The target is the phosphorylated carbohydrates phosphatase TM_1254 from Blautia.

Target sequence: MIRGAIFDMDGTLLDSMGYWRHLAEQYLAEKGIQAEEGLNDTLLRMTVHQGAIYIKETYQIQESPEAIMEGIGKLMSENYSLRVQPKKGVVPFLKMLHHNHIQMCVATATDEYLAKEALKRTGIWKYFKGIYTCAGVGYDKSTPHIYEAALTYLDLAKEEVLVFEDAIHAARTARDAGFKVVGVYDAWEPETVKLQAMVYRYTKDFSEMEALIQ

Starting nanobody, numbered sequentially along its chain: QVQLVETGGGLVQAGGSLRLSCVASGGTYDIDRMGWFRQAPGKERDFVAGIKWYTGSTYYQDSVKGRFTISRDNAKNTVYLQMNSLKPEDTAVYYCKAAIMNLATGSPIDSVWGRGTLVTVSS

Folding the sequences together gives this model.
């Protein structure tokens, strides 16, 4: 019987992945610069610092790479605090889980203050017993530490808990650690077919999810 | 290739202080964040403190808040951990970690660990 849920935030609870993928374009647009087609794909291969240098040189920006990094970071923070919205069906789904006494936690790679700000603004923070961040646990989602920390806090057996994830690498980590994973569709996950094949259950949006807890 | 070297460990009495240093070399322009972890005998490696390299934002495990301070000196490619009000429970090997992050996803590309420095807090 399912008694708990651990939710990834970006691409699972919040429709934020498009903001990440278009962040550099958004930054350039604020400077009155139209980004070249394919900029996002180019940046997928770069570190933050490499990307800032690339942007500076390609678009002849007079600011230092460090100032560009800072400006992009500020813009991302603004997207969480002002713009990002819940994924389709998330709010009714969380309400239903709450009515069924399912305990819920967030497990996210996003910094805690940004995550809390977005969850509070969108009205869904109240459903979560706690939040765990990669920075707070000291490990990224290539290891199961964040899911194990959330499980310990819920004080439930793994068999009683669902992990919700949109990213194949994070879903694989949770699955390999023995968690039941529900894969969640996100337009920006390129390996959707593989994700669907490897998880306990898969959904395109949360409007279909009532049967999972029955 | 980024390399990390920790120094400053040693034996100290409970209530005392130590300052750890972690010097980064080789390819350091790509480092996005650095942090300290510790491993007590028979236990897993636990997060202690972290700092975002370019912005200076800091994060702490609850058990060390108010006692430990992480800081950076970008000119020296060095991160410090000032440890005050030390307790026997703080006894561990302290490791420095550096992470390299992707711009378009905010996800880590790679991370590097130092070899560690032993801190022993005696009662």
């Amino acid at each position: 019987m399912i008694r708990g849920a651990i939710f990834d935030m970006d691409g699972t609870l919040l429709d934020s992945m498009g903001y990440w993928r278009h962040l550099a374009e958004q930054y350039l647009a604020e400077k009155g610069i139209q980004a070249e087609e394919g900029l996002n794909d180019t940046l997928l291969r770069m570190t933050v610092h490499q990307g800032a240098i690339y942007i500076k040189e390609t678009y002849q920006i007079q600011e230092s790479p460090e100032a560009i990094m800072e400006g992009i970071g500020k813009l991302m923070s603004e997207n969480y605090s002002l713009r990002v919205q819940p994924k389709k069906g998330v709010v009714p789904f969380l309400k239903m889980l709450h009515h069924n006494h399912i305990q819920m936690c967030v497990a996210t790679a996003t910094d805690e203050y940004l995550a809390k700000e977005a969850l509070k603004r969108t009205g869904i923070w109240k459903y979560f017993k706690g939040i765990y961040t990669c920075a707070g646990v000291g490990y990224d989602k290539s290891t199961p530490h964040i899911y194990e920390a959330a499980l310990t806090y819920l004080d439930l057996a793994k068999e009683e808990v669902l992990v919700f994830e949109d990213a194949i690498h994070a879903a694989r980590t949770a699955r390999d650690a023995g968690f039941k994973v529900v894969g969640v569709y996100d337009a920006w996950e390129p390996e959707t077919v593989k994700l669907q094949a490897m998880v306990y259950r898969y959904t395109k949006d949360f409007s279909e999810m009532e049967a999972l807890i029955q | 290739q980024v390399q990390l070297v920790e120094t400053g460990g040693g034996l100290v009495q409970a209530g005392g202080s130590l300052r750890l240093s972690c010097v980064a070399s080789g390819g350091t322009y790509d480092i996005d964040r650095m942090g300290w972890f510790r491993q007590a005998p028979g236990k897993e490696r636990d997060f202690v403190a972290g700092i975002k390299w370019y912005t200076g934002s800091t994060y702490y495990q609850d058990s060390v808040k108010g006692r430990f301070t992480i800081s950076r000196d970008n000119a020296k490619n060095t991160v410090y951990l000032q440890m005050n009000s030390l307790k026997p429970e703080d006894t561990a090997v302290y490791y420095c970690k550096a992470a390299i992050m992707n711009l378009a996803t905010g996800s880590p590309i790679d991370s590097v660990w130092g070899r560690g420095t032993l801190v022993t807090v005696s009662s």

Every structure and binding outcome described here is a computational prediction, not a measurement.

## Step 1: position 30

What is the net effect of D to S at position 30, where the binder's CDR1 aspartate hydrogen-bonds to and rests against target T47?

A predicted loss in binding, so the starting sequence remains the working design. The variant cannot be placed reliably on the target. Serine may be too short to keep the hydrogen bond.

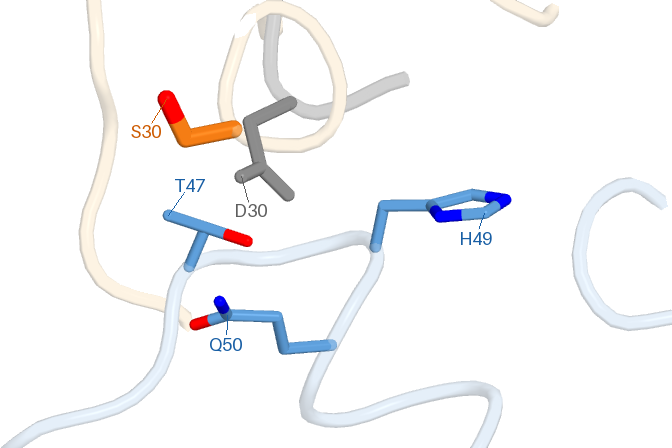
D to S at position 30 near target T47, H49 and Q50, with the old side chain gray, the new orange and target residues blue. Dashes in these pictures mark polar contacts in a single prediction; some don't hold up in repeat predictions, and the text doesn't count them.

## Step 2: position 109

Would the binder hold more firmly with Y in place of I at position 109, a CDR3 residue lying against target T47?

No, less firmly, the model predicts, and isoleucine stays. No dependable pose emerges, perhaps because the larger ring does not fit.

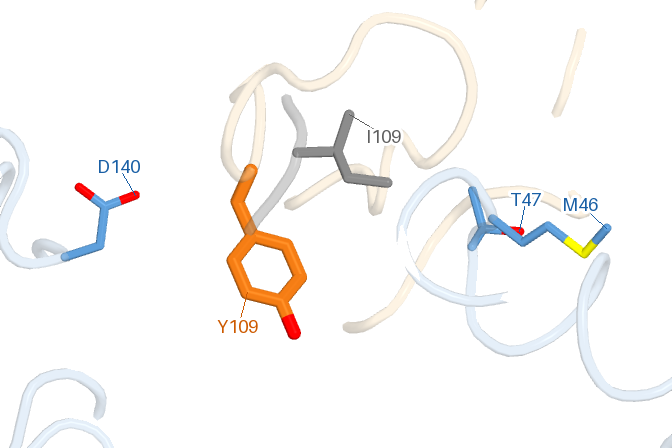
I to Y at position 109, overlaid on the earlier pose near target M46, T47 and D140.

## Step 3: position 106

Would G to M at position 106 be preferred, given that this CDR3 glycine only grazes target W20?

No, the working design is predicted to bind better and is kept. The variant's placement is uncertain. The loop may need glycine's flexibility or small size.

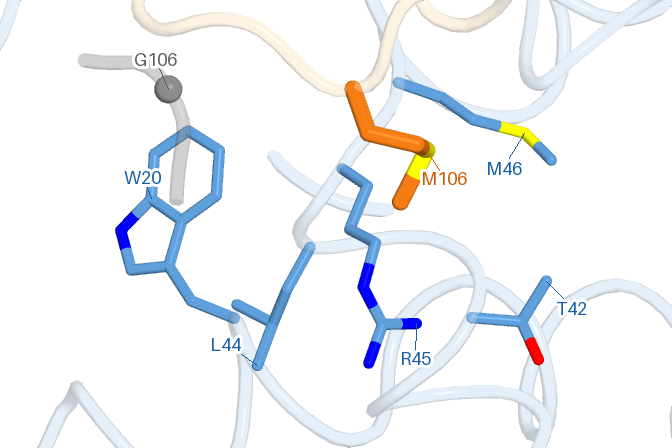
G to M at position 106, overlaid on the earlier pose near target W20 and L44.

## Step 4: positions 29, 52 and 102

Do Y to N at position 29, K to R at 52 and N to S at 102 reduce the hold? Binder Y29 touches target H49, K52 in CDR2 forms a salt bridge with target D111, and N102 in CDR3 hydrogen-bonds to the target backbone at L43, L44 and M46.

No, the predicted hold is about the same, and none is adopted. N29 and R52 preserve the old contacts, while S102 loses the hydrogen bonds. Opposing effects could be cancelling.

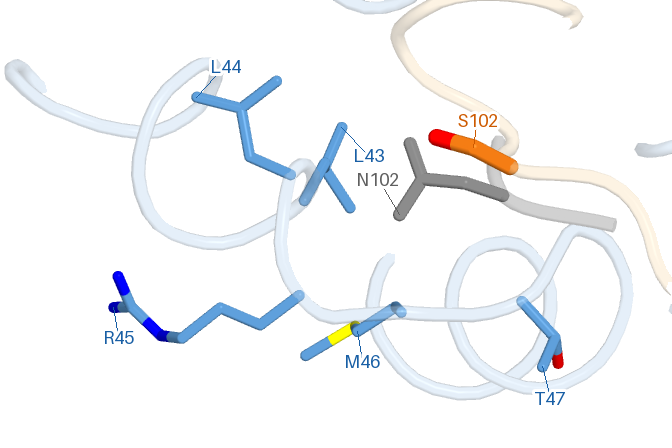
N to S at position 102 beside target L43, L44 and M46.

## Step 5: positions 28, 54 and 101

What comes of T to V at position 28, Y to R at 54 and M to V at 101? Binder T28 has no lasting contact, Y54 lies against target H49, E66 and M69, and M101 bonds backbone to backbone with target V48.

No net effect is predicted, so the working design stands. V28 stays clear, and R54 and V101 merely brush the target. New contacts from binder Y29, F37 and Y59 may compensate.

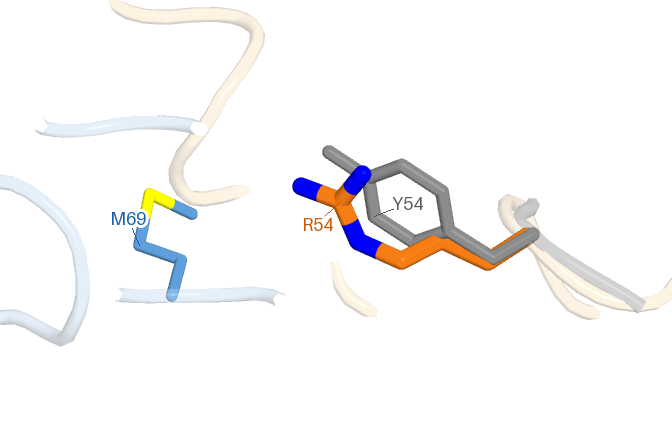
Y to R at position 54 near target M69, with the old binder overlaid on the new pose.

## Step 6: positions 33, 53 and 102

Would R to Y at position 33, W to R at 53 and N to S at 102 give a firmer hold? Binder R33 in CDR1 skims target D111, W53 has no steady partner, and N102 bonds to the target's L43, L44 and M46 backbone.

Yes, a firmer hold is predicted, and all three enter the working design. Y33 rests on target A135 and hydrogen-bonds to its backbone, R53 stays clear, and S102 keeps the L44 bond. Binder F37 gains target Y139, and Y59 gains A135 and G136. Better coverage of this stretch may explain the gain, though no mutation is isolated.

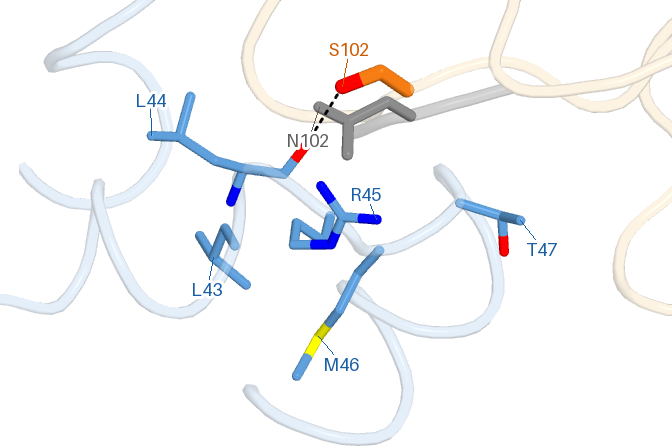
N to S at position 102 alongside target residues L43 to T47.

## Step 7: position 29

Is Y to V at position 29 preferable, where the tyrosine leans on target H49?

No, neither is predicted to bind better, so tyrosine remains. Valine still reaches H49, suggesting the ring is dispensable. Binder D30 gains contact with H49, while Y54 loses target M69.

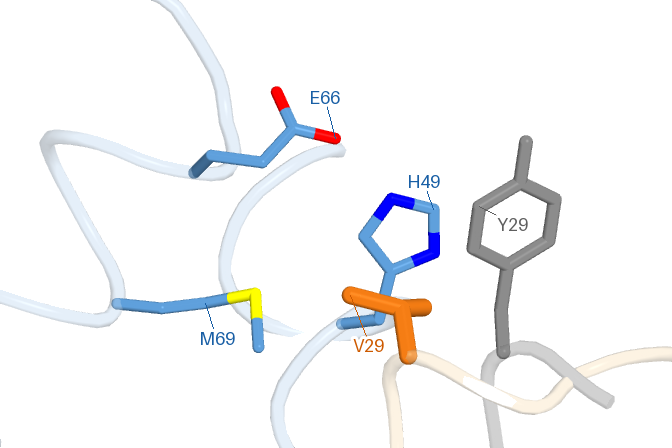
Y to V at position 29 near target H49, E66 and M69.

## Step 8: positions 30, 59 and 108

Do D to Y at position 30, Y to F at 59 and P to D at 108 weaken the hold? Binder D30 bonds to target T47, Y59 in CDR2 covers A135 and G136, and P108 in CDR3 touches D140.

Yes, the predicted hold falls sharply, and all three are dropped. The model finds no trustworthy arrangement. Losing D30 fits step 1, and an aspartate at 108 could repel target D140, but the causes cannot be separated.

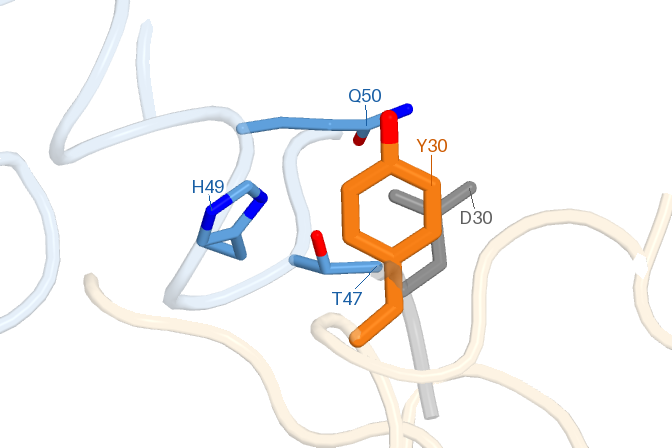
D to Y at position 30 near target T47, H49 and Q50.

## Step 9: position 33

What is the net effect of Y to F at position 33, whose tyrosine rests on target A135 and bonds to its backbone?

A predicted loss, so tyrosine is retained. Phenylalanine keeps the packing but loses the hydrogen bond, suggesting that the hydroxyl matters. Elsewhere, binder D30 gains a bond to target H49, and P108 loses D140.

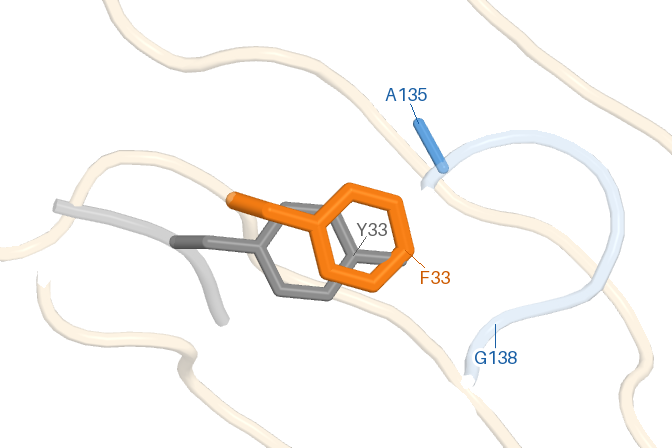
Y to F at position 33 beside target A135 and G138.

## Step 10: positions 100, 101 and 108

Would CDR3 grip more firmly with I to S at position 100, M to N at 101 and P to V at 108? The old residues respectively touch target T47, bond backbone to backbone with V48, and touch D140.

Yes, the predicted grip improves, and all three are carried forward. Each new residue keeps its predecessor's partner, so the contacts do not explain the gain.

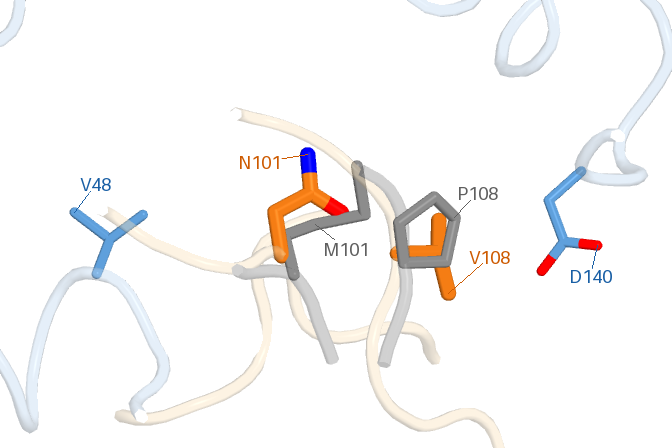
M to N at position 101 and P to V at 108, with target V48 and D140.

## Step 11: positions 30, 32 and 103

Would D to E at position 30, D to N at 32 and L to I at 103 be preferred? Binder D30 now bonds to target T47 and Q50, and D32 grazes V48. L103 nestles among target L43, V48, G51 and I72, with a backbone bond to M46.

No, the working design is predicted to bind better and stays. E30 trades Q50 for H49, and N32 has no stable contact. I103 keeps the backbone bond and gains packing on M46 and T47 but loses I72. Isoleucine, branching nearer the backbone, may fill this hydrophobic site less deeply, though the other mutations could contribute.

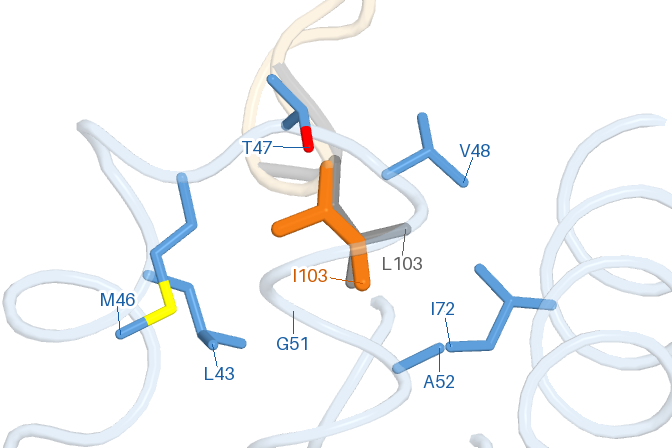
L to I at position 103 among target L43, V48, G51 and I72.

## Step 12: positions 54, 59 and 100

Is the hold reduced by Y to R at position 54, Y to H at 59 and S to T at 100? Binder Y54 touches target M69, Y59 covers A135 and G136, and S100 sits against T47.

Yes, greatly, by prediction, and the set is discarded. R54 and H59 keep their partners, T100 only brushes T47, and binder I109 loses target M46. CDR3 may have shifted, but these small differences hardly explain so large a loss.

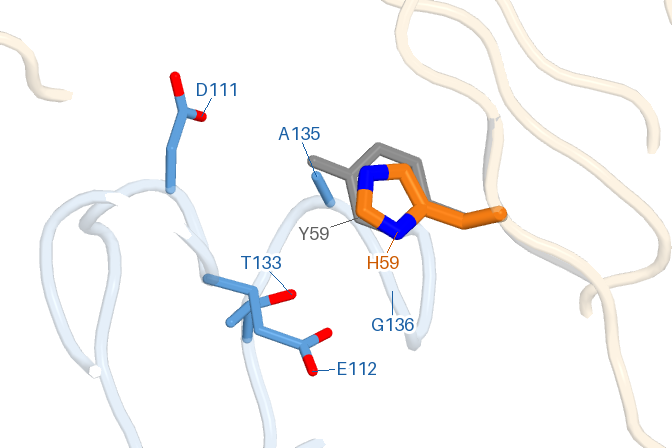
Y to H at position 59 near target D111, A135 and G136.

## Step 13: positions 29, 33 and 101

What follows from Y to K at position 29, Y to F at 33 and N to V at 101? Binder Y29 touches target H49, while Y33 and N101 bond to the backbone of target A135 and V48 respectively.

A large predicted loss, leaving the working design unchanged. K29 keeps H49 and adds a salt bridge to target E66, and V101 keeps its bond. F33 again loses its hydrogen bond, which probably accounts for part of the decline.

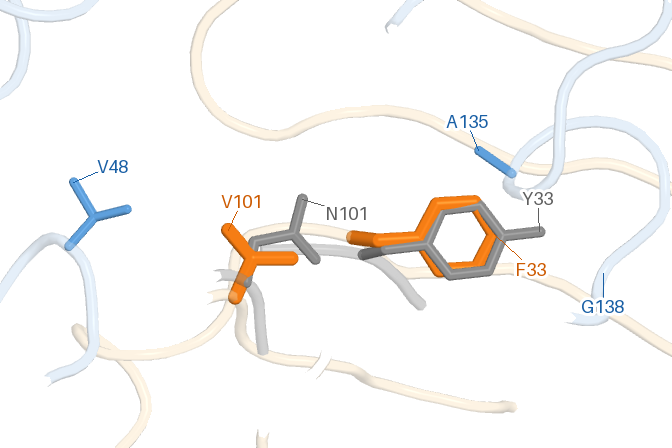
N to V at position 101 and Y to F at 33, with target V48 and A135.

## Step 14: positions 59, 102 and 105

Would Y to N at position 59, S to R at 102 and T to V at 105 tighten the hold? Binder Y59 covers target A135 and G136, S102 bonds to the L44 backbone, and T105 skims W20 and L44.

No, the predicted hold is far weaker, and none is kept. The complex cannot be modelled with confidence. Arginine may crowd the target backbone, or the missing ring at 59 may matter.

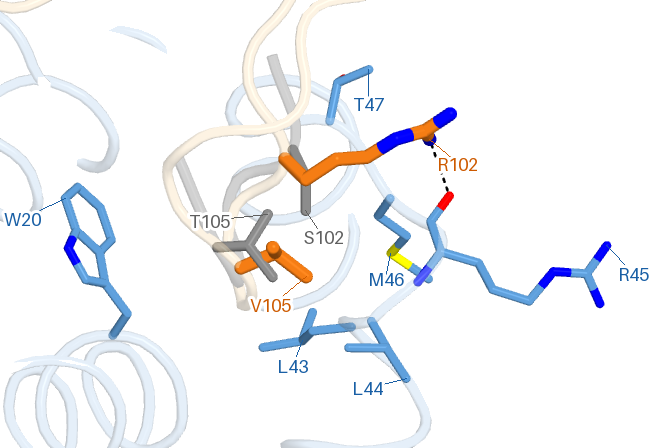
S to R at position 102 and T to V at 105, near target W20 and L44.

## Step 15: positions 52, 100 and 102

Are K to E at position 52, S to T at 100 and S to N at 102 preferable? Binder K52 pairs with target D111, S100 touches T47, and S102 bonds to the L44 backbone.

No, the working design is predicted to bind far better and is retained. E52 touches target A135 but puts a negative charge beside D111, and repulsion is a likely cause. As in step 12, T100 loosens from T47 and binder I109 loses M46. N102 regains its original backbone bonds, and binder S57 and Y59 bond to D111, apparently without making up the loss.

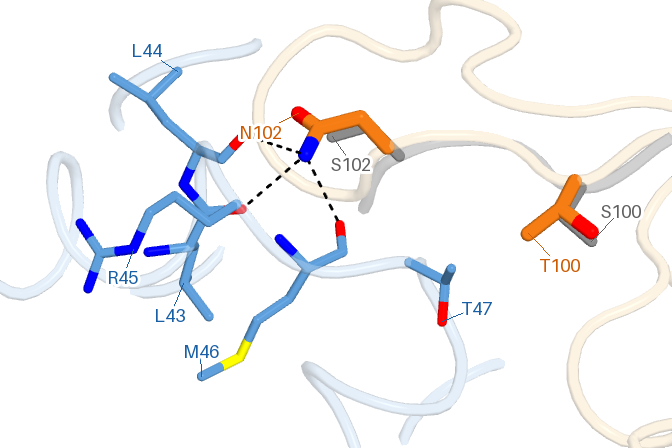
S to N at position 102 and S to T at 100, beside target L43 to T47.

## Step 16: position 52

Does K to R at position 52 alone reduce the hold, given the lysine's salt bridge to target D111?

No, the predicted hold becomes much firmer, and arginine is adopted. The salt bridge persists, and arginine's flat, charged tip may meet the carboxylate with better geometry. In step 4, accompanying mutations or the different background may have hidden this benefit.

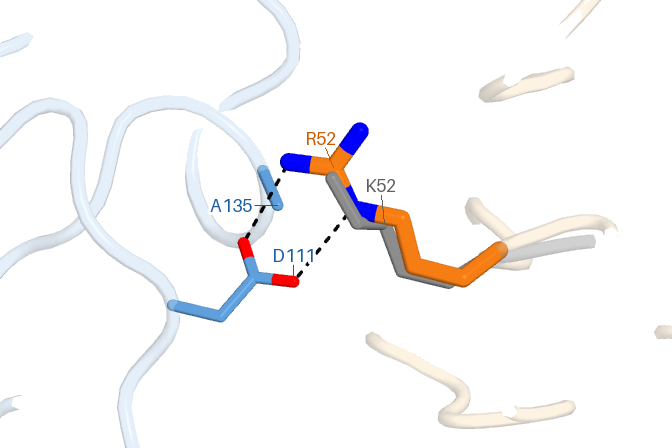
K to R at position 52 with target D111 and A135.

## What does this target want from a binder?

The best design combines steps 6, 10 and 16. It is predicted to bind far better than the starting nanobody, with a confidently modelled interface.

Final sequence: QVQLVETGGGLVQAGGSLRLSCVASGGTYDIDYMGWFRQAPGKERDFVAGIRRYTGSTYYQDSVKGRFTISRDNAKNTVYLQMNSLKPEDTAVYYCKAASNSLATGSVIDSVWGRGTLVTVSS

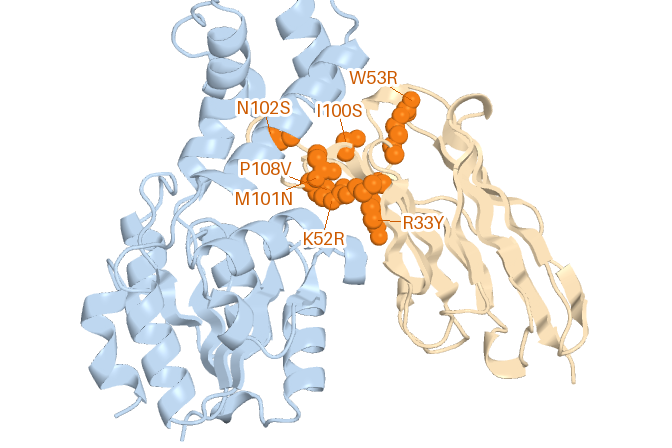
The final complex, with the target pale blue, the binder pale orange and side chains differing from the start as orange spheres.

The predictions favor a positive charge at binder position 52, preferably arginine, facing target D111. They favor tyrosine at 33, whose hydroxyl can reach the A135 backbone. Binder Y59 and framework F37, F47 and W113 cover the target from A135 to Y139, with backbone bonds from binder R45 and K97.

Along target L43 to G51, the favored CDR3 has small polar residues at 100 to 102, leucine at 103 reaching I72, glycine at 106 and isoleucine at 109. Binder V108 meets target D140, and D30 bonds to T47 and Q50. Position 29 appears more tolerant.

The predictions argue against serine at 30, phenylalanine at 33, and extra bulk at 106 or 109. With less certainty, because these come only in combinations, they also disfavor acidic residues facing target D111 or D140, threonine at 100, arginine at 102, and replacing Y59.